# Substitutions in a nanobody directed against an I36 peptidase inhibitor

The target was a peptidase inhibitor of family I36 from Actinomycetes, possibly a single domain of the protein: MTTTRKEAPRRRLGRLALVSGAALTLFAALPMSSAYADASGTFYYESATAGSQQIVDPPLHQCTLLYHATGASNQTNATARVYFDANCEREWGTLQPGQYSNNFGSKLYSVKFGS

The starting binder was a 126-residue nanobody (VHH): QVQLVESGGGSVQAGGSLRLSCAASGNISSIENMGWFRQAPGKEREGVAALTTSGIFKYYADSVKGRFTVSLDNAKNTVYLQMNSLKPEDTALYYCAASGSGVRLYSPGGEGYDYWGQGTQVTVSA

Modelled complex:
Amino acid sequence: MTTTRKEAPRRRLGRLALVSGAALTLFAALPMSSAYADASGTFYYESATAGSQQIVDPPLHQCTLLYHATGASNQTNATARVYFDANCEREWGTLQPGQYSNNFGSKLYSVKFGS
Amino acid sequence: QVQLVESGGGSVQAGGSLRLSCAASGNISSIENMGWFRQAPGKEREGVAALTTSGIFKYYADSVKGRFTVSLDNAKNTVYLQMNSLKPEDTALYYCAASGSGVRLYSPGGEGYDYWGQGTQVTVSA
């Protein structure tokens, strides 16, 4: 995983942990937003196809892919907005810091942190 | 209408282990998540660990990650806290708590937890 060395606001290095088993590597954490900042903490989610997943220190204000997410626990310091589509366009709802949902009622495909 | 009874507290030297148990009874089908809190003398109560009753999600405070493990035995309606590598700063009265609303797993002071046990003392000597 190659680190982009852009600074100010600071970008946290590669919290794209290797996902377990057959899970695809998540490369969606491109630092595009105005903040260059990451949330602090971990967004845990369950994937229908890949089991337990996590996103460590996810980027703020950037659309990040989820692999068939069925539920999540937001243990970051930022609001997580979760979406039905892979492009952060059709909102399912939000998980405030500390909140969880065992079952979204659907498979969800993207998340954005920071409001 | 839910009763929580903790057990397993005691005294241990630093580096030792203890396992706390919390047996739930009553209207337990309404419980969505359970957790452990602790309060040391002169300090505010703090969350230690929690899990959903489905077992899907768990939470650990930073101060206990890697040392404590929370688990649930559904057959006994009992939640456990395995505490390894204990430190003197882990000394506290430990409370079991449960929530029927189930929205928030992490709760600093226990907001959102509706049912509370009476606590079990853990004392870790240097």
């Amino acid at each position: 995983m190659t680190t982009t060395r852009k600074e100010a606001p600071r970008r946290r290095l590669g919290r794209l942990a290797l996902v377990s088993g057959a899970a695809l590597t998540l490369f969606a954490a491109l630092p595009m937003s105005s903040a260059y900042a990451d949330a602090s903490g971990t967004f845990y989610y369950e994937s229908a196809t890949a089991g337990s997943q996590q996103i460590v220190d996810p980027p703020l204000h950037q659309c990040t892919l989820l692999y068939h997410a069925t539920g999540a626990s937001n243990q970051t310091n930022a609001t997580a907005r979760v979406y039905f589509d892979a492009n952060c366009e059709r909102e399912w709802g939000t998980l405030q810091p500390g909140q969880y949902s065992n079952n979204f009622g659907s498979k969800l495909y993207s998340v954005k942190f920071g409001s | 209408q839910v009763q929580l009874v903790e057990s397993g507290g005691g005294s241990v030297q630093a580096g030792g282990s203890l396992r706390l148990s919390c047996a739930a009874s009553g209207n337990i089908s309404s419980i969505e998540n359970m957790g452990w809190f602790r309060q040391a003398p002169g300090k505010e109560r703090e969350g230690v660990a929690a899990l959903t009753t489905s077992g899907i999600f768990k939470y650990y405070a930073d101060s206990v990650k890697g040392r404590f493990t929370v688990s649930l035995d559904n057959a006994k309606n009992t939640v456990y806290l395995q505490m390894n590598s204990l430190k003197p700063e882990d000394t506290a009265l430990y409370y079991c708590a449960a929530s029927g609303s189930g929205v928030r797993l992490y709760s600093p002071g226990g907001e959102g937890y509706d049912y509370w046990g009476q606590g079990t003392q853990v004392t870790v000597s240097a």

Residues are numbered sequentially along each chain, not by an antibody scheme. The target site comprised the strand segments Tyr44–Glu46, Gly71–Asn74 and Gly98–Ser101, with the loop residues Gln75, Thr76, Gln96, Pro97 and Asn102. The nanobody's CDR3 loop paired with the target backbone at Gly98 and Tyr100, CDR2 lay across the neighbouring surface, and CDR1 reached Tyr100. All structures, and all gains or losses in binding, were computational estimates rather than measurements.

## Trial 1. S54A and G102L

Between the S54A/G102L variant and the starting design, the predicted binding advantage lay with the starting design. Binder Ser54 in CDR2 had only grazed target Asn102, while Gly102 in CDR3 had hydrogen-bonded through its backbone to target Tyr100. The variant could not be placed reliably. Leucine may have restricted a backbone that needed glycine's flexibility, although the substitutions were not separated.

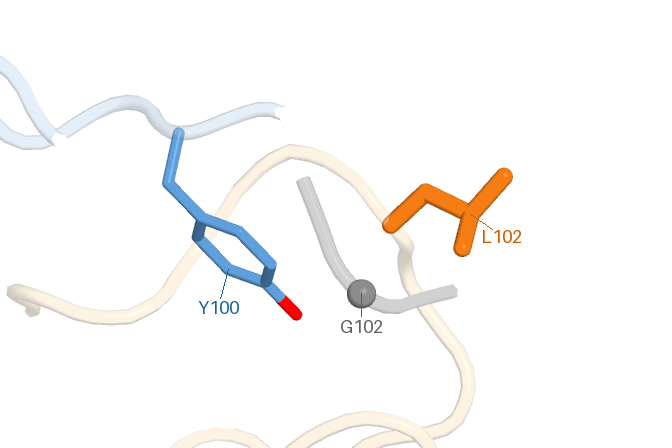
G102L beside target Tyr100, with the variant laid onto the earlier pose, the old side chain gray, the new one orange and the target blue. Only one of the repeated predictions is pictured each time, with dashes for its possible hydrogen bonds; the text goes by what most predictions agree on, which may be fewer bonds.

## Trial 2. R104K and L105I

When R104K and L105I were introduced, the verdict for predicted binding was severe impairment. In CDR3, Arg104 had hydrogen-bonded to the backbone of target Pro97 and rested against Gly98. Binder Leu105 had paired with the target's Gly98 backbone and packed against its Tyr100. No dependable arrangement emerged for the variant. Both substitutions were conservative, but lysine offers fewer hydrogen-bond donors, and isoleucine branches closer to the backbone, so either could have disturbed the fit.

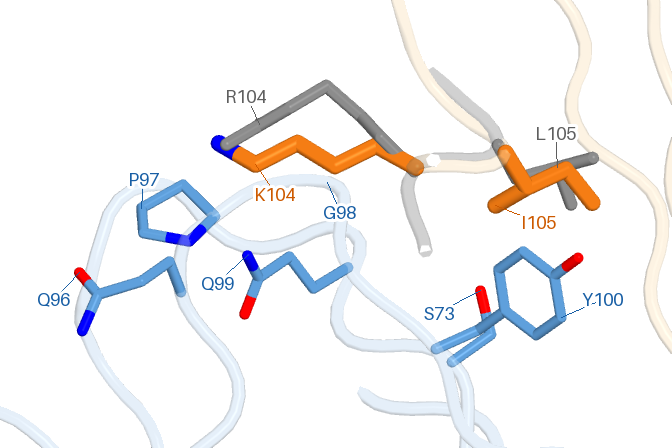
R104K and L105I, superimposed on the earlier pose, with target Ser73 and Gln96 to Tyr100.

## Trial 3. S54M and Y59M

With S54M and Y59M, computed binding deteriorated relative to the running best. In CDR2, Ser54 had lain at the margin of target Asn102, and Tyr59 had leaned on target Gln75. The methionines' contacts remained unknown because the complex was uncertain. Exchanging a flat ring for a flexible chain was one possible cost.

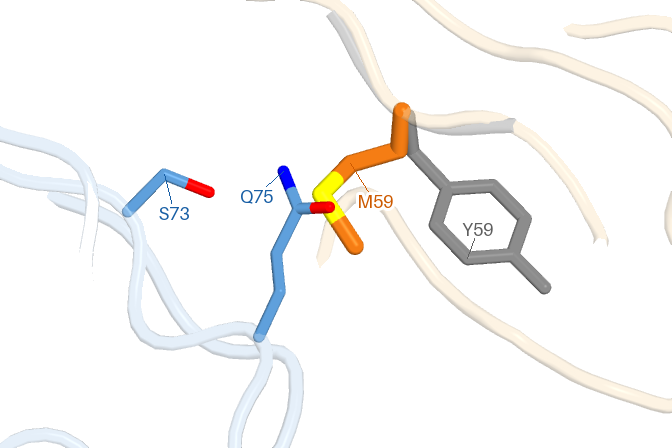
Y59M near target Gln75, overlaid on the earlier pose.

## Trial 4. I56L

The I56L variant, modelled with the target, was seemingly a stronger binder. This CDR2 position packed against target Glu46 and Asn102 both before and after, so the contacts did not explain the gain. Moving the branch one carbon outward may have let an equally sized hydrophobic group settle more comfortably. I56L was carried forward.

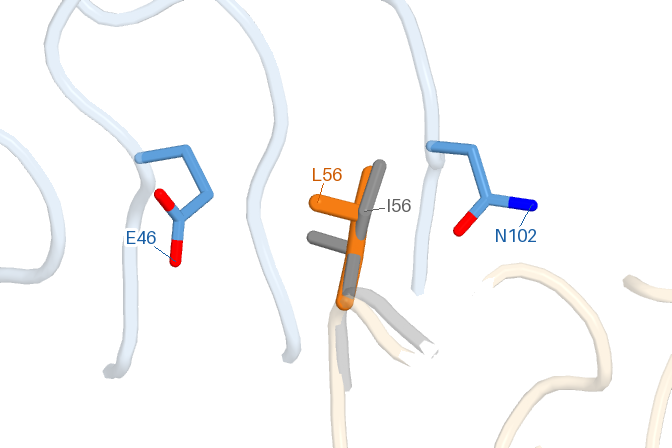
I56L with target Glu46 and Asn102.

## Trial 5. F57N

Set against F57N, the running best held a large advantage in predicted binding. Phe57 of CDR2 had spanned target Tyr44, Glu46, Gly71, Ala72, Ser73 and Tyr100, bridging the strands of the site. With asparagine, the binder found no convincing position. A small polar amide probably could not replace the broad nonpolar face of the ring.

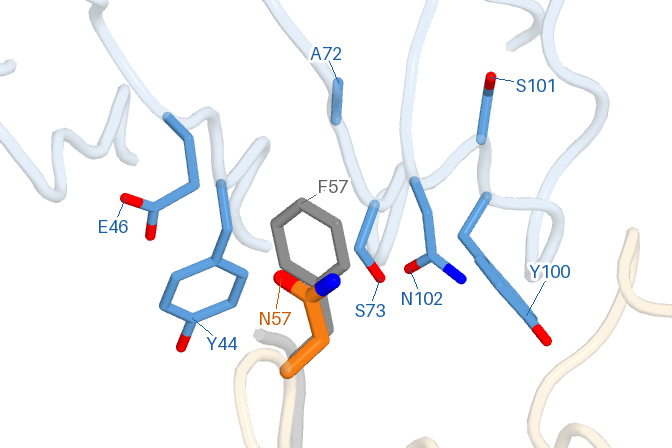
F57N, laid onto the earlier pose, among target residues including Tyr44, Glu46, Ala72, Ser73 and Tyr100.

## Trial 6. V103T and R104Y

Introducing V103T and R104Y brought a large improvement in computed binding. In CDR3, Thr103 preserved valine's packing against target Gln99 and its backbone pairing with Tyr100. Binder Tyr104 gave up arginine's hydrogen bond to target Pro97 but spread across Gln96, Gly98 and Gln99. Elsewhere, binder Ser54 gained a hydrogen bond to target Asn102, and binder Tyr106 came against target Gln75.

An aromatic ring suits the flat surface that a glycine leaves exposed, and threonine adds a hydroxyl beside a polar glutamine while keeping valine's shape. Either might have contributed, and both were carried forward.

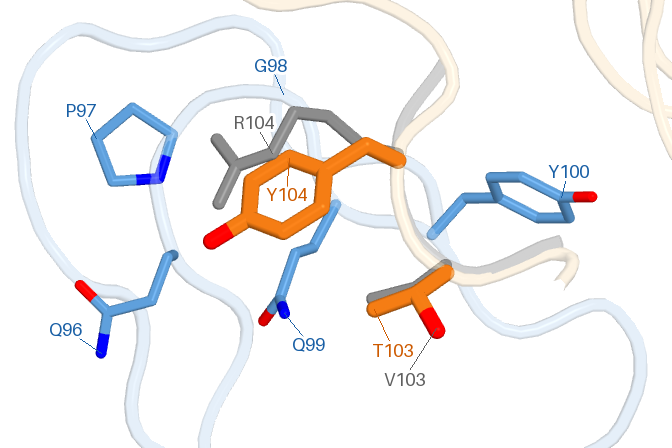
V103T and R104Y along target Gln96 to Tyr100.

## Trial 7. T52W and L56D

For T52W with L56D, predicted binding fell far below that of the running best. In CDR2, Thr52 had touched target Tyr100, and Leu56 had lain against target Glu46 and Asn102. The variant's placement was unresolved. Tryptophan may have been too bulky, while aspartate would have put a negative charge near the target's glutamate.

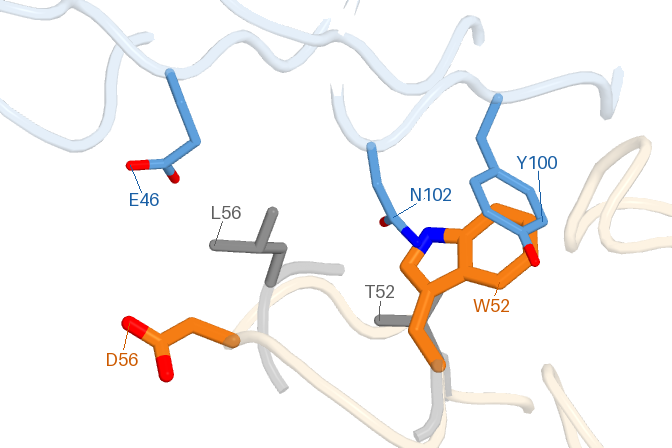
T52W and L56D, overlaid on the earlier pose, with target Glu46, Tyr100 and Asn102.

## Trial 8. Y59L

In the modelled complex, the Y59L variant appeared to be a much weaker binder. Leu59 of CDR2 still touched target Gln75, but binder Tyr106 no longer did, and binder Thr103 exchanged its packing against target Gln99 for a hydrogen bond. Merely reaching the target's Gln75 thus seemed insufficient. Tyrosine at binder position 59 may have covered the amide better and helped to support CDR3.

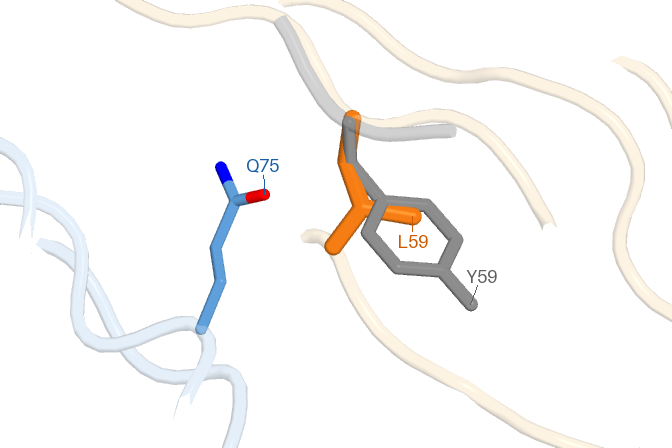
Y59L beside target Gln75.

## Trial 9. Y59F and Y106L

Comparison of the Y59F/Y106L variant with the running best strongly favored the latter in predicted binding. Both binder tyrosines had contacted target Gln75, and Tyr106 had also covered target Gly98. No trustworthy complex was obtained once one lost its hydroxyl and the other its ring. Packing around the glutamine may have suffered, but neither substitution could be blamed alone.

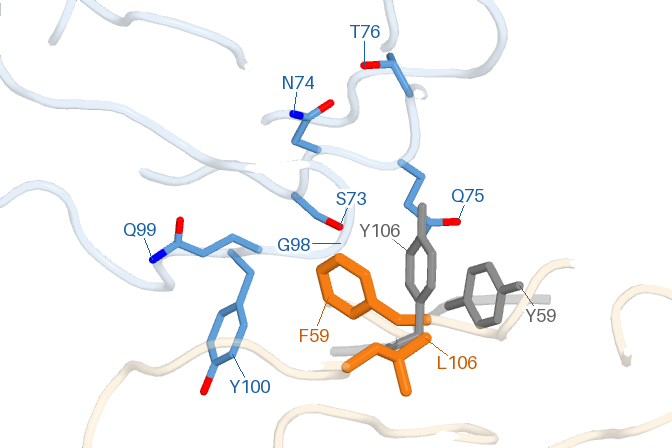
Y59F and Y106L with target Ser73 to Thr76 and Gly98 to Tyr100.

## Trial 10. T103R and L105M

When T103R and L105M were introduced, expected binding was greatly impaired. Thr103 and Leu105 had joined CDR3 to the target backbone at Tyr100 and Gly98, with their side chains against target Gln99 and Tyr100, respectively. The variant had no well-defined orientation. Longer, more flexible side chains may have supported this strand-like pairing less well.

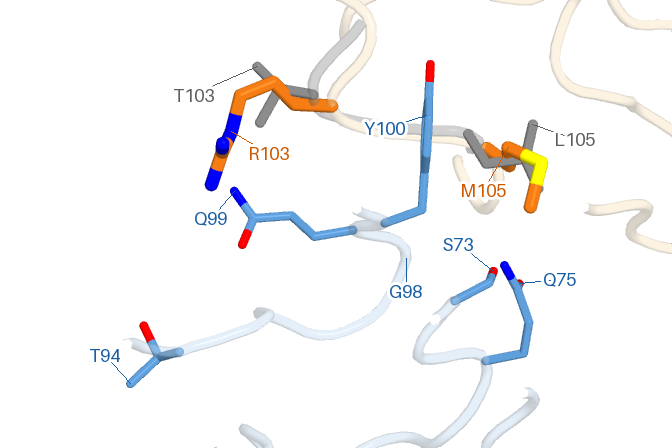
T103R and L105M with target residues including Ser73, Gln75 and Gly98 to Tyr100.

## Trial 11. K58T and Y113K

With K58T and Y113K, predicted binding improved on the running best. Thr58 in CDR2 kept lysine's backbone hydrogen bond to target Gln75, and position 113 in CDR3 made no persistent target contact in either form. Binder Thr103 switched from packing against target Gln99 to hydrogen bonding with it. That switch had also accompanied the loss with Y59L, so the contacts offered no clear explanation. Both substitutions were carried forward.

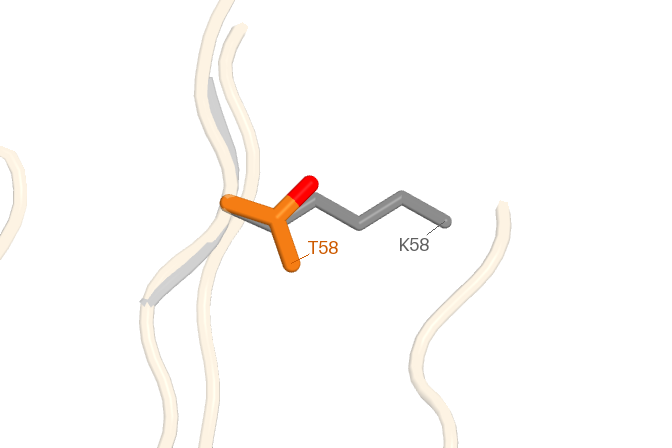
K58T, with no target residue near enough to be drawn.

## Trial 12. S54P and L105M

Modelled with the target, the S54P/L105M variant seemed a far weaker binder. Pro54 in CDR2 lost serine's hydrogen bond and only brushed target Asn102, whereas Met105 in CDR3 retained leucine's contacts with target Gly98 and Tyr100. New hydrogen bonds linked binder Glu32 to target Tyr100, and binder Thr52 and Thr53 to target Asn102, but binder Phe57 withdrew from target Glu46 and Tyr100. Proline may have reshaped CDR2, or methionine altered the packing nearby, at a cost the added bonds did not repay.

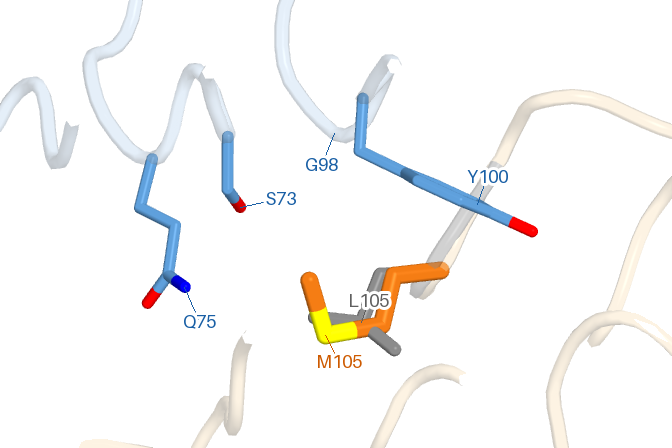
L105M with target Ser73, Gln75, Gly98 and Tyr100.

## Trial 13. E32D and F57V

Between the E32D/F57V variant and the running best, computed binding heavily favored the running best. Glu32 in CDR1 had scarcely reached target Tyr100, whereas binder Phe57 had covered the patch between target Tyr44 and Tyr100. The new contacts could not be established. Given the F57N result, loss of the ring was the likelier cause, since valine is hydrophobic but much smaller.

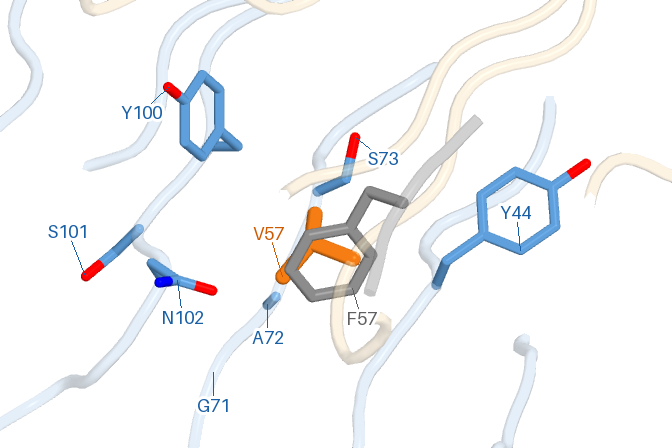
F57V among target residues including Tyr44, Gly71 to Ser73 and Tyr100.

## Trial 14. L105Y and Y106L

Introducing L105Y and Y106L sharply impaired predicted binding. In CDR3, Leu106 took over Leu105's backbone pairing with target Gly98 and its packing against target Tyr100, abandoning the former tyrosine's contact with target Gln75. Binder Tyr105 lay against target Gly98 and Gln99 and hydrogen-bonded to the latter. Binder Phe57 lost contact with target Tyr100, as did binder Tyr104 with target Gln96. The loop appeared to have slipped by one residue, keeping a leucine in place at the expense of the surrounding packing.

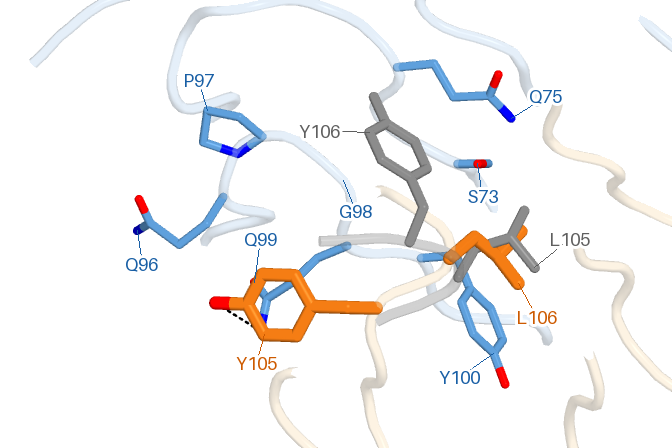
L105Y and Y106L with target Ser73, Gln75 and Gln96 to Tyr100.

## Trial 15. F57L and T103V

For F57L with T103V, expected binding deteriorated greatly relative to the running best. Binder position 57 lost the ring that had bridged the target strands, and position 103 lost the hydroxyl available to bond with target Gln99. The variant could not be positioned with any certainty. The result agreed with the other Phe57 replacements, although the return to valine might also have mattered.

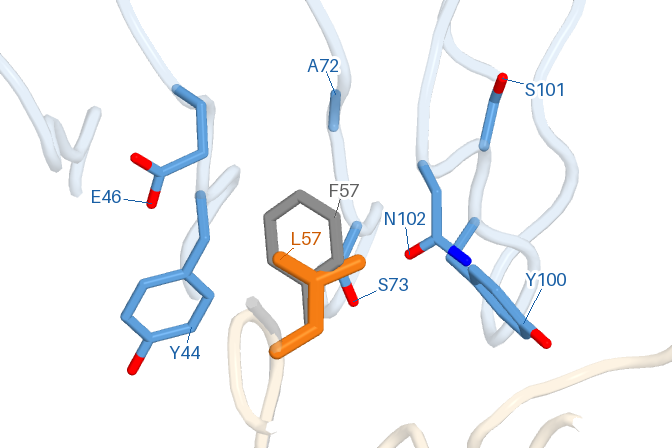
F57L, superimposed on the earlier pose, with target residues including Tyr44, Glu46, Ser73 and Tyr100.

## Trial 16. Y59F and G102Y

The Y59F/G102Y variant was, as modelled, seemingly a weaker binder. Phe59 in CDR2 maintained the packing against target Gln75. In CDR3, Gly102 had by now only skimmed target Tyr100, and its replacement found no lasting contact. Binder Thr103 gained packing against target Tyr100 but lost its hydrogen bond to Gln99. Either the missing hydroxyl at binder position 59 or a less flexible CDR3 could have been responsible.

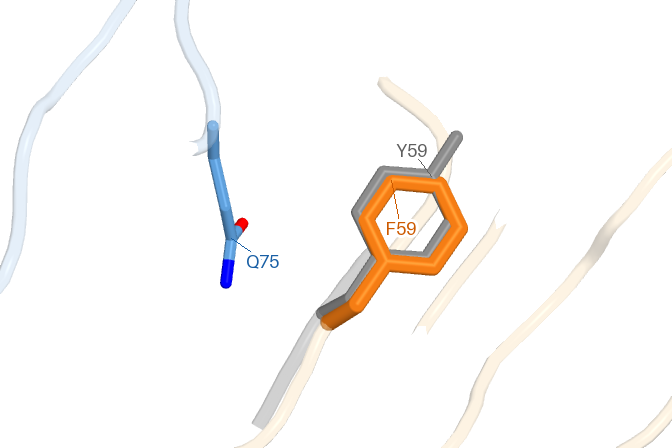
Y59F beside target Gln75.

## The final design and the preferences of the site

The best design overall came from trial 11 and carried I56L, K58T, V103T, R104Y and Y113K. Its interface was modelled with confidence, and it was predicted to bind far better than the starting nanobody.

Its sequence was: QVQLVESGGGSVQAGGSLRLSCAASGNISSIENMGWFRQAPGKEREGVAALTTSGLFTYYADSVKGRFTVSLDNAKNTVYLQMNSLKPEDTALYYCAASGSGTYLYSPGGEGKDYWGQGTQVTVSA

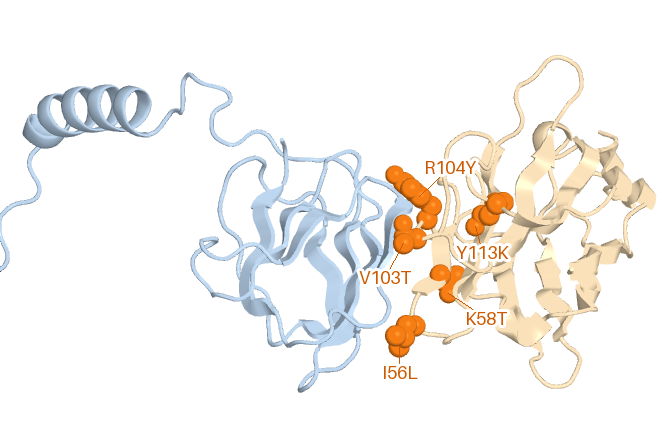
The whole final complex, with the target pale blue, the binder pale orange and the side chains that differ from the start as orange spheres.

In CDR2, the predictions favored phenylalanine at position 57, spanning the target strands, and tyrosine at 59, against target Gln75. Leucine was preferred to isoleucine at binder position 56, beside target Glu46 and Asn102. Single substitutions supported each of these choices.

In CDR3, where the evidence came from paired substitutions, the predictions favored Thr103 and Leu105 for backbone pairing with target Tyr100 and Gly98, and tyrosines at 104 and 106 to cover that glycine and the nearby glutamines. The best design also kept the small polar binder residues Asn33, Thr52 and Ser54 around target Tyr100 and Asn102, and a backbone hydrogen bond from binder Thr58 to target Gln75.

The predictions disfavored variants that removed a ring at binder position 57, 59 or 106, added bulk at 52 or 102, placed an acid at 56, or replaced Ser54 or Leu105, although most of these changes were tested only in pairs. Overall, they favored broad aromatic packing around an undisturbed backbone pairing, and additional hydrogen bonds did not appear to compensate when that packing was lost.